Side-chain changes in a minibinder against a Fusobacterium microcompartment protein

The target is a bacterial microcompartment domain-containing protein from Fusobacterium.

Target sequence: MKTIGIAEFNNIPEGLKNLDIVLKKADVVVYKAGVTCPGKYYFIIYGDNEDVKSAFQEVTGEAKFEIISGVSNKVIEILEKRNKKELGSSIGIIEFFTISESVKALDMILKGNTVETLKLILGSGIAGKSYFVITGDTSSVTEAVNSIDKKIRYREKSLINNPDKNIIKFI

Starting minibinder sequence: QSDEEDDRRFAKRFRRRLARKAAKKGLVAVVALERTPDRKGGNYYVYRVDIKRRRRRRRRRRR

The two are predicted to dock like this:
Amino acid sequence: MKTIGIAEFNNIPEGLKNLDIVLKKADVVVYKAGVTCPGKYYFIIYGDNEDVKSAFQEVTGEAKFEIISGVSNKVIEILEKRNKKELGSSIGIIEFFTISESVKALDMILKGNTVETLKLILGSGIAGKSYFVITGDTSSVTEAVNSIDKKIRYREKSLINNPDKNIIKFI
Amino acid sequence: QSDEEDDRRFAKRFRRRLARKAAKKGLVAVVALERTPDRKGGNYYVYRVDIKRRRRRRRRRRR
């Protein structure tokens, strides 16, 4: 089990100052960091629960952050791009309003369903647009896509049965 | 079970520690803990934190 942290800061100097603080405090991996509109700074880190939590305790100044604990190693492996890209009989695509919703949904789906992840994209900051693409047998993908209904808020979703094989190039 | 108790204990310490650090700089820490129960009685936790300036109160004029 791993933990993901997402932080936002009102300006770039404070964002970089806090990134330095976080990296000095604990052994965490920076997944993504940079400027987001309108001129805020963000970063996304992951690591062991104690490391991420202890690092975020040191954040100073004005900030917003979220800590998502209990994330399976399968999700981390996808962030590290160690997932295999092979189309199954169907694909499911789900887009979310926030990073935390996308991570929770994917983790729940992977824990409860026999599907593989083709892609996971985390947006730029807490409210960053995020999505994932899952694949497998049609019944498994259908159950997975439906499993989040009334449990996790999402922006939009699609199910594609027997997708054109060339679609993989653009996932 | 014991992971749930550890997360609750951490949430209390986390909130307290952040509040102290924020207060030293004249800020307020708002900490929320979102739980998502699973079917086996466990919990999935998201901590949401907003460290922000205290809202200014209008000063009352003395007569």
């Amino acid at each position: 089990m791993k933990t993901i942290g997402i932080a936002e800061f009102n300006n770039i100097p404070e964002g970089l100052k806090n990134l330095d603080i976080v990296l000095k405090k604990a052994d965490v991996v920076v997944y993504k960091a940079g400027v987001t509109c309108p001129g805020k700074y963000y970063f996304i880190i992951y690591g062991d629960n104690e490391d991420v939590k202890s690092a975020f305790q040191e954040v100073t100044g004005e900030a917003k952050f979220e800590i998502i604990s209990g994330v399976s190693n399968k999700v981390i492996e996808i962030l590290e791009k160690r997932n295999k890209k092979e189309l199954g009989s169907s694909i499911g695509i789900i887009e979310f309003f926030t990073i935390s919703e996308s991570v929770k949904a994917l983790d729940m789906i992977l824990k409860g369903n026999t599907v593989e992840t083709l892609k996971l994209i985390l947006g730029s900051g807490i409210a960053g647009k995020s999505y994932f693409v899952i694949t497998g047998d049609t019944s498994s993908v259908t159950e997975a896509v439906n499993s989040i209904d009334k449990k996790i808020r999402y922006r939009e979703k699609s199910l594609i049965n027997n997708p054109d094989k060339n679609i993989i190039k653009f996932i | 079970q014991s992971d749930e108790e550890d997360d609750r204990r951490f949430a209390k310490r986390f909130r307290r520690r952040l509040a102290r650090k924020a207060a030293k700089k004249g800020l307020v820490a708002v900490v929320a803990l979102e739980r998502t129960p699973d079917r086996k009685g466990g919990n999935y936790y998201v901590y949401r934190v907003d460290i922000k300036r205290r809202r200014r109160r209008r000063r009352r004029r003395r007569r």

All structures and binding outcomes described here are computed, and none has been checked by experiment.

The mutant p.Phe14Tyr/p.Leu27Ile/p.Arg48Asn is strongly disfavored by the calculation relative to the starting design, which remains the running best. Originally, helical Phe14 rests against target Gln57, Phe65 and Ile67, loop residue Leu27 against target Gly61 and Glu62, and strand residue Arg48 forms a salt bridge with target Glu66. The mutant has no reliable pose, so the cause is unresolved.

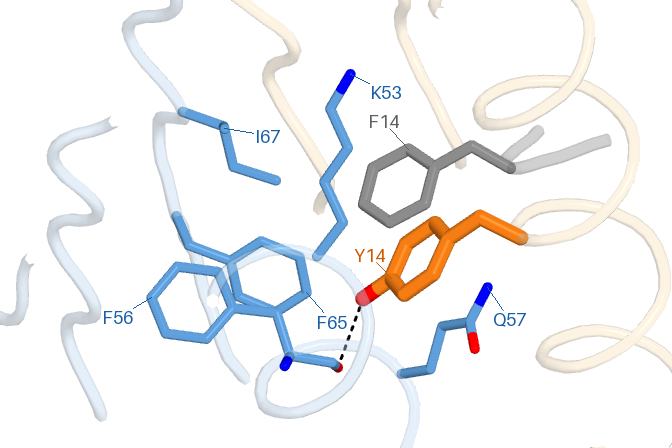
Close-up of p.Phe14Tyr with target Gln57, Phe65 and Ile67, with the old side chain gray, the new one orange and target residues blue. In every panel, a dashed line is a polar contact in that particular model; a bond that most other predictions lack is treated as absent in the text.

Predicted binding is far weaker for p.Tyr47Lys/p.Asp50Leu. In the binder's second strand, Tyr47 lies against target Lys53 and Ile67, and Asp50 against target Lys64. Adding a positive charge and removing a negative one beside these lysines may be costly, but no dependable complex emerges to confirm it.

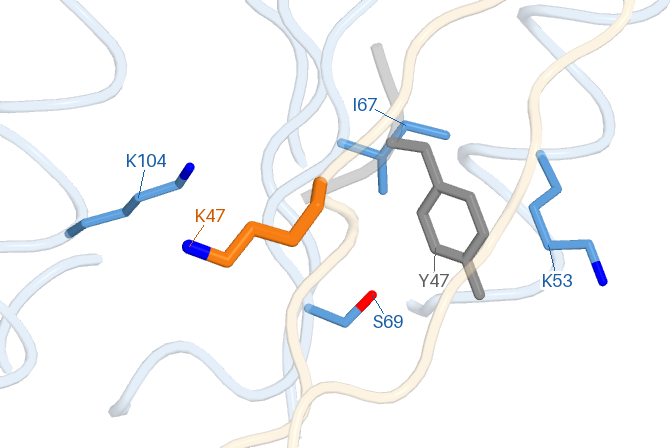
Position 47 in p.Tyr47Lys, near target Lys53 and Ile67.

The pair p.Leu18His/p.Glu34Gln is predicted to impair binding. In the helix, His18 keeps leucine's contact with target Phe65 and adds a hydrogen bond to the target's Phe56 backbone. In the first strand, neutral Gln34 loses the salt bridge to target Lys104, a plausible source of the penalty.

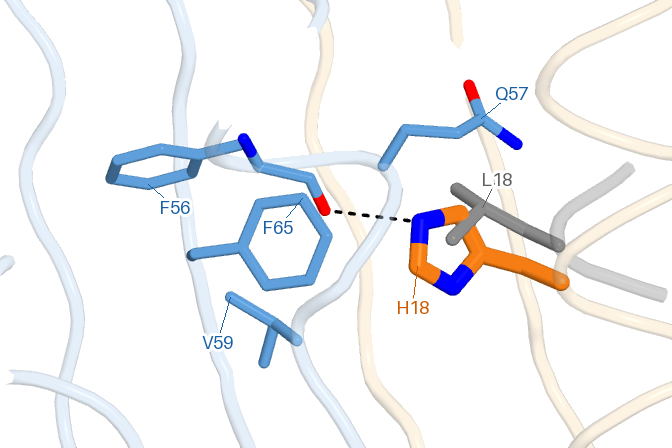
The change p.Leu18His beside target Phe56, Gln57 and Phe65.

With p.Asp50Glu/p.Lys52Arg, predicted binding is essentially unchanged, and neither change is kept. Both strand positions retain their charge and contacts: Glu50 still meets target Lys64, and Arg52 only grazes target Glu62.

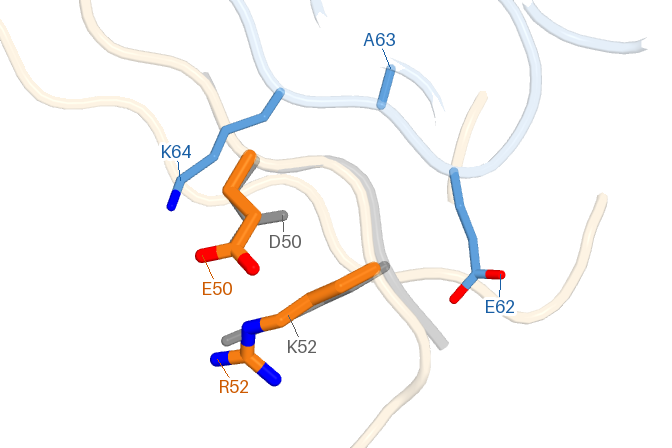
The changes p.Asp50Glu/p.Lys52Arg with target Glu62 and Lys64.

The mutant p.Phe10Tyr/p.Lys21Ala/p.Val49Pro is expected to reduce affinity sharply. Helical Phe10 and Lys21 originally touch target Lys53 and Glu58, respectively, while Val49 pairs its backbone with target Phe65. Proline lacks an amide hydrogen and could break this strand pairing, although without a credible pose that remains an inference.

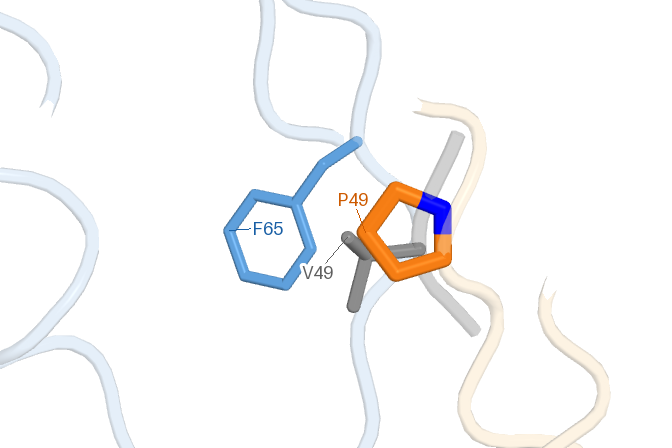
The change p.Val49Pro opposite target Phe65.

The calculation disfavors p.Leu27Arg/p.Tyr44Gln. Arg27 keeps the loop's contact with target Gly61 but loses target Glu62. In the second strand, Gln44 hydrogen-bonds to target Asp107 and the Lys104 backbone, yet gives up tyrosine's packing against target Ile68 and Gly70. The new polar contacts apparently do not repay the lost packing.

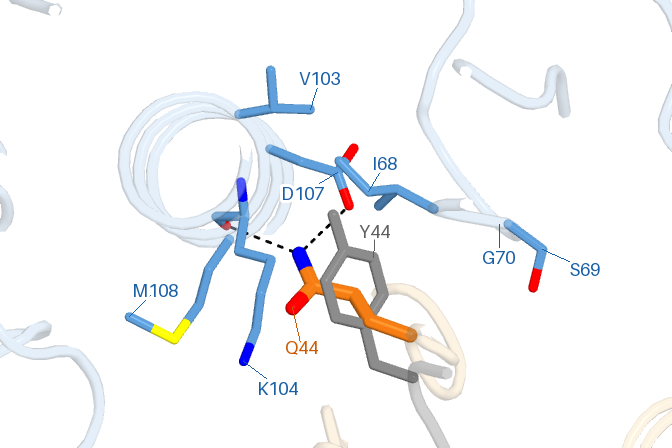
The change p.Tyr44Gln among target Ile68, Gly70, Lys104 and Asp107.

Predicted binding is weaker for p.Asp7Met/p.Val49Trp. Met7 drops the helix's salt bridge to target Lys53. Trp49 preserves the strand pairing and reaches target Phe56 and Ile67, but binder Phe14 and Leu18 lose target Phe65, suggesting that the bulky ring displaces its neighbors.

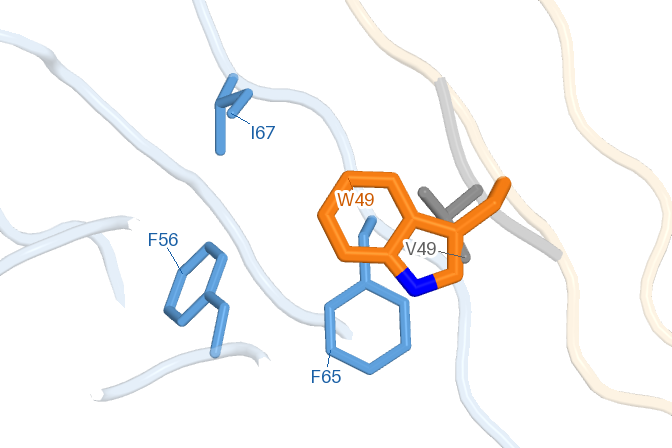
The change p.Val49Trp with target Phe56, Phe65 and Ile67.

The pair p.Val46Thr/p.Tyr47Ile is predicted to improve binding and becomes the running best. Where valine only packs against target Ile68 and Lys104, Thr46 hydrogen-bonds to that lysine and touches target Glu66, so a hydroxyl seems suited to this charged patch. Ile47 sheds tyrosine's side-chain contacts but keeps the backbone pairing with target Ile67. Elsewhere, binder Asp38 gains a salt bridge to target Lys111.

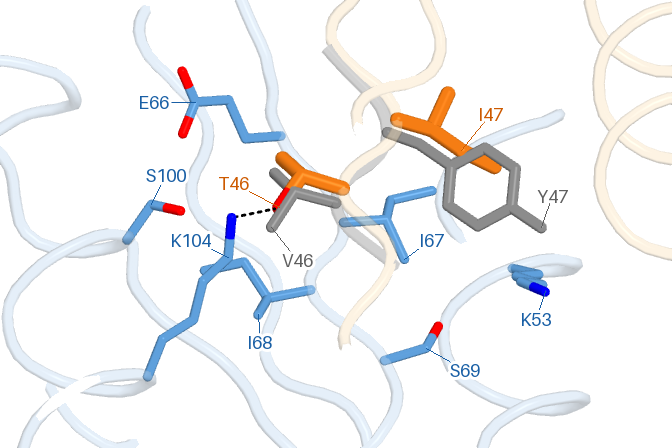
The changes p.Val46Thr/p.Tyr47Ile with target Lys53, Glu66, Ile67 and Lys104.

The calculation is indifferent to p.Lys21Arg/p.Arg53Pro, which is not carried forward. Arg21 maintains hydrogen bonds to the target backbone at Gln57 and Glu58, and loop residue Pro53 still touches target Glu62. The salt bridges to both glutamates disappear, suggesting that neither is essential.

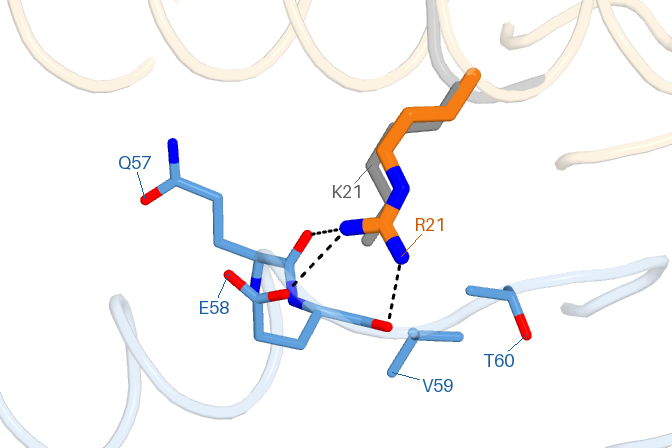
The change p.Lys21Arg beside target Gln57 and Glu58.

Expected affinity holds level with p.Asp7Trp/p.Ile47Tyr, and the running best stands. Trp7 reaches target Ser69, replacing an aspartate that now only brushes target Lys53, and Tyr47 regains packing against target Ile67. This hints that Thr46 matters more than Ile47 in the earlier gain, though Trp7 confounds the comparison.

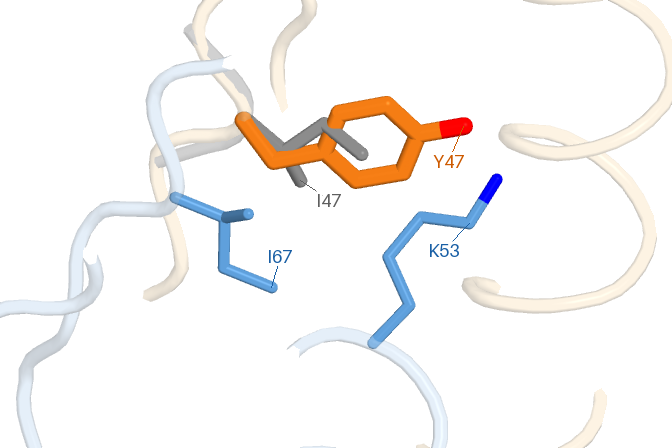
The change p.Ile47Tyr near target Lys53 and Ile67.

For p.Phe14Tyr/p.Tyr44Ile, predicted binding is about the same, so both changes are dropped. Tyr14 adds hydrogen bonds to the target backbone at Lys53 and Gln57. Ile44 still packs against target Lys104 and Asp107 but cannot make tyrosine's hydrogen bonds to target Asp107, Met108 and Lys111. Gain and loss may cancel.

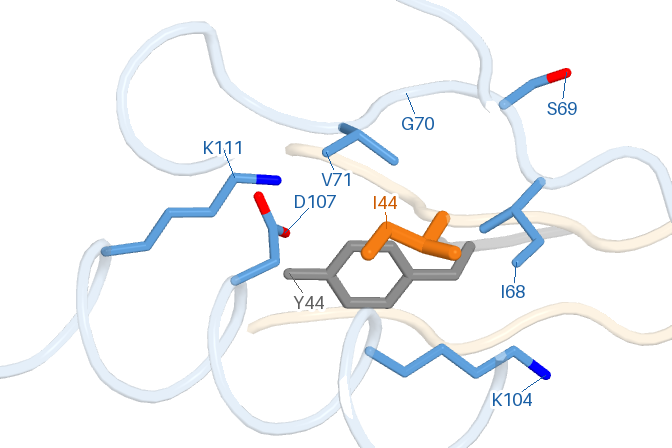
The change p.Tyr44Ile with target Lys104, Asp107 and Lys111.

The mutant p.Ser2Pro/p.Phe14Leu is expected to enhance affinity and takes over as the running best. In the N-terminal loop, Pro2 packs against target Met1 and Ser69, where serine has no lasting contact. The smaller Leu14 retains target Gln57 and Phe65 while releasing Phe56 and Ile67, and binder Phe10 now reaches target Ile67. Either the new contact or a better-seated helix could be responsible.

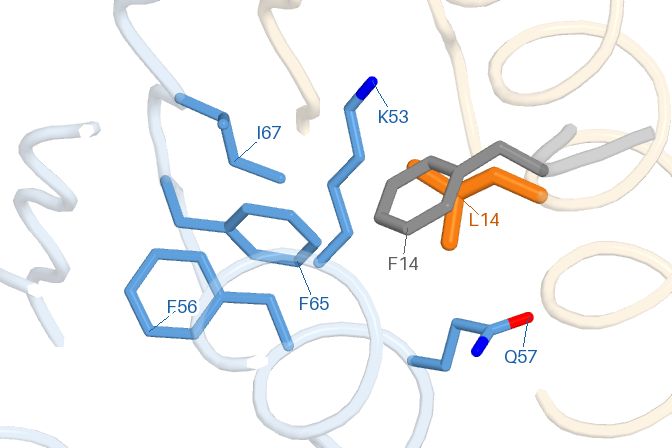
The change p.Phe14Leu among target Phe56, Gln57, Phe65 and Ile67.

The pair p.Glu34Asp/p.Arg48Asn is disfavored by the calculation. Asp34 keeps its charge but seems too short to reach target Lys104, and Asn48 touches target Glu66 without forming a salt bridge. Each strand thus loses an ion pair, and their separate costs are unknown.

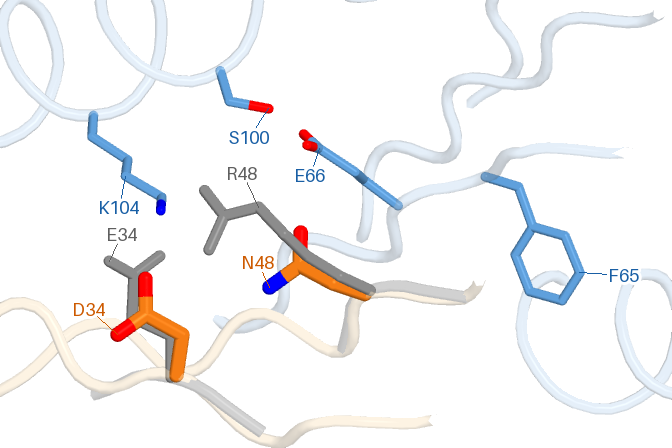
The changes p.Glu34Asp/p.Arg48Asn with target Glu66 and Lys104.

Predicted binding is stronger for p.Asp7Glu/p.Lys40Asp/p.Asn43Ala, which becomes the running best. The longer Glu7 keeps the salt bridge to target Lys53 and adds a hydrogen bond to target Ser69. Asp40 loses the loop's contact with target Lys111, but removing a positive charge there may ease repulsion. Strand residue Ala43, like asparagine, scarcely meets the target. No change can be credited alone.

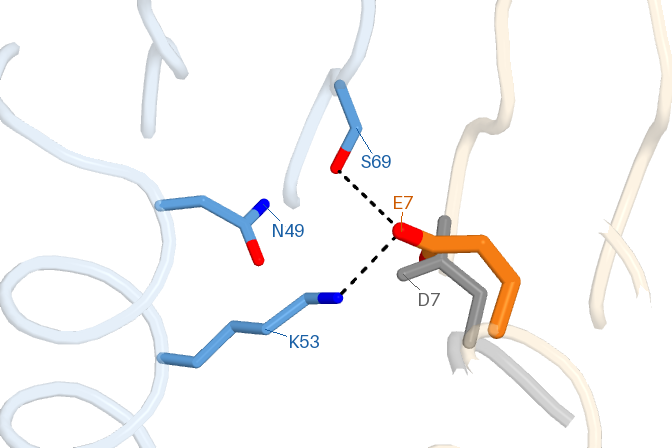
The change p.Asp7Glu with target Asn49, Lys53 and Ser69.

The helix changes p.Phe10Val/p.Lys25Arg leave expected affinity much as it is and are set aside. Val10 retains target Lys53 but loses Gln57, while Arg25 preserves the hydrogen bond to target Thr60 and approaches the like-charged target Lys17. Binder Thr46 also loses its hydrogen bond without evident net cost.

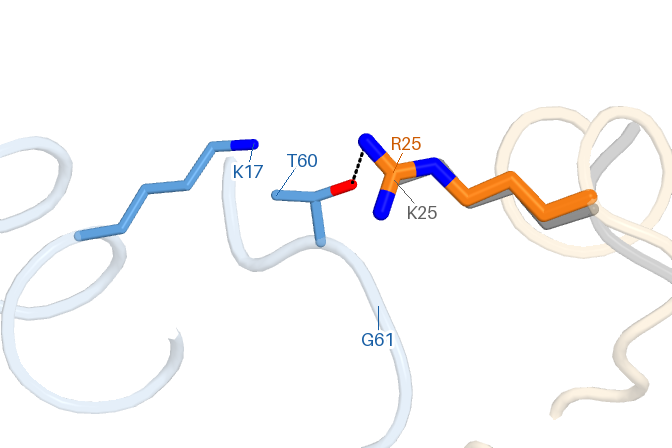
The change p.Lys25Arg near target Lys17 and Thr60.

The mutant p.Glu7Pro/p.Ile51Arg is predicted to impair binding severely. Pro7 forfeits target Lys53 and Ser69 and may distort the helix, consistent with binder Pro2 and Leu14 also losing contacts. Arg51 keeps the strand pairing with target Ala63 and adds hydrogen bonds to the target backbone at Val59 and Gly61, which does not rescue the mutant.

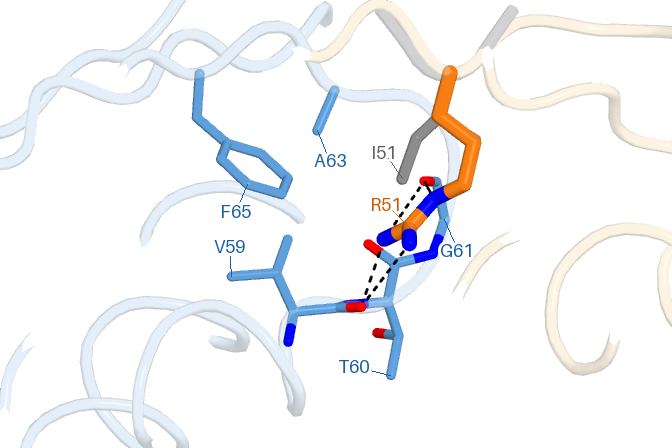
The change p.Ile51Arg with target Val59, Gly61 and Ala63.

Expected affinity falls steeply with p.Lys21Arg/p.Asp50His. Arg21 forms a salt bridge to target Glu58, but His50 leaves target Lys64, and the binder shifts, losing contacts at its Pro2 and Glu7. Because Arg21 is tolerated in an earlier mutant, the loss of the acid at position 50 is the likelier cause.

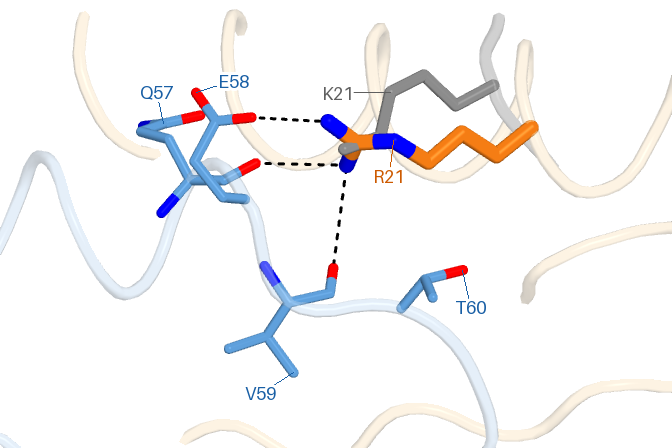
The change p.Lys21Arg with target Gln57, Glu58 and Val59.

The best design overall carries p.Ser2Pro/p.Asp7Glu/p.Phe14Leu/p.Lys40Asp/p.Asn43Ala/p.Val46Thr/p.Tyr47Ile. Its interface is modelled with confidence, and its predicted binding is far stronger than that of the starting design.

Final minibinder sequence: QPDEEDERRFAKRLRRRLARKAAKKGLVAVVALERTPDRDGGAYYTIRVDIKRRRRRRRRRRR

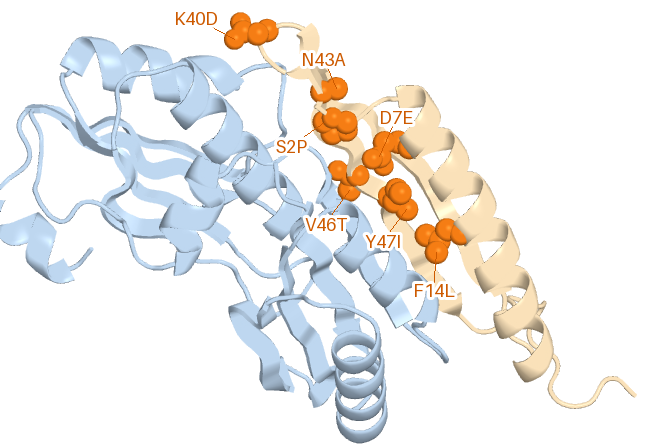
The final complex, with the target pale blue, the binder pale orange and side chains that differ from the start as orange spheres.

The predictions favor a binder strand whose positions 45, 47, 49 and 51 pair with the backbone of target Ser69, Ile67, Phe65 and Ala63. Around target Phe65, they favor moderately sized hydrophobic side chains, as in binder Leu14, Leu18 and Val49. The surrounding charges call for complementary partners of sufficient reach: binder Glu7 for target Lys53, Glu34 for target Lys104, Arg48 for target Glu66, and an acid at position 50 for target Lys64. The preferred design also offers a small hydroxyl at 46, a tyrosine at 44 that both packs and hydrogen-bonds, and a proline at 2 against target Ser69. Binder positions 10, 21, 25, 52 and 53 appear more permissive.

Because every mutant combines changes, these preferences are inferences. With that caveat, the predictions argue against proline within the helix or paired strand, a bulky ring at 49, lysine at 47, and shortening or neutralizing the charged side chains at 34, 48 and 50.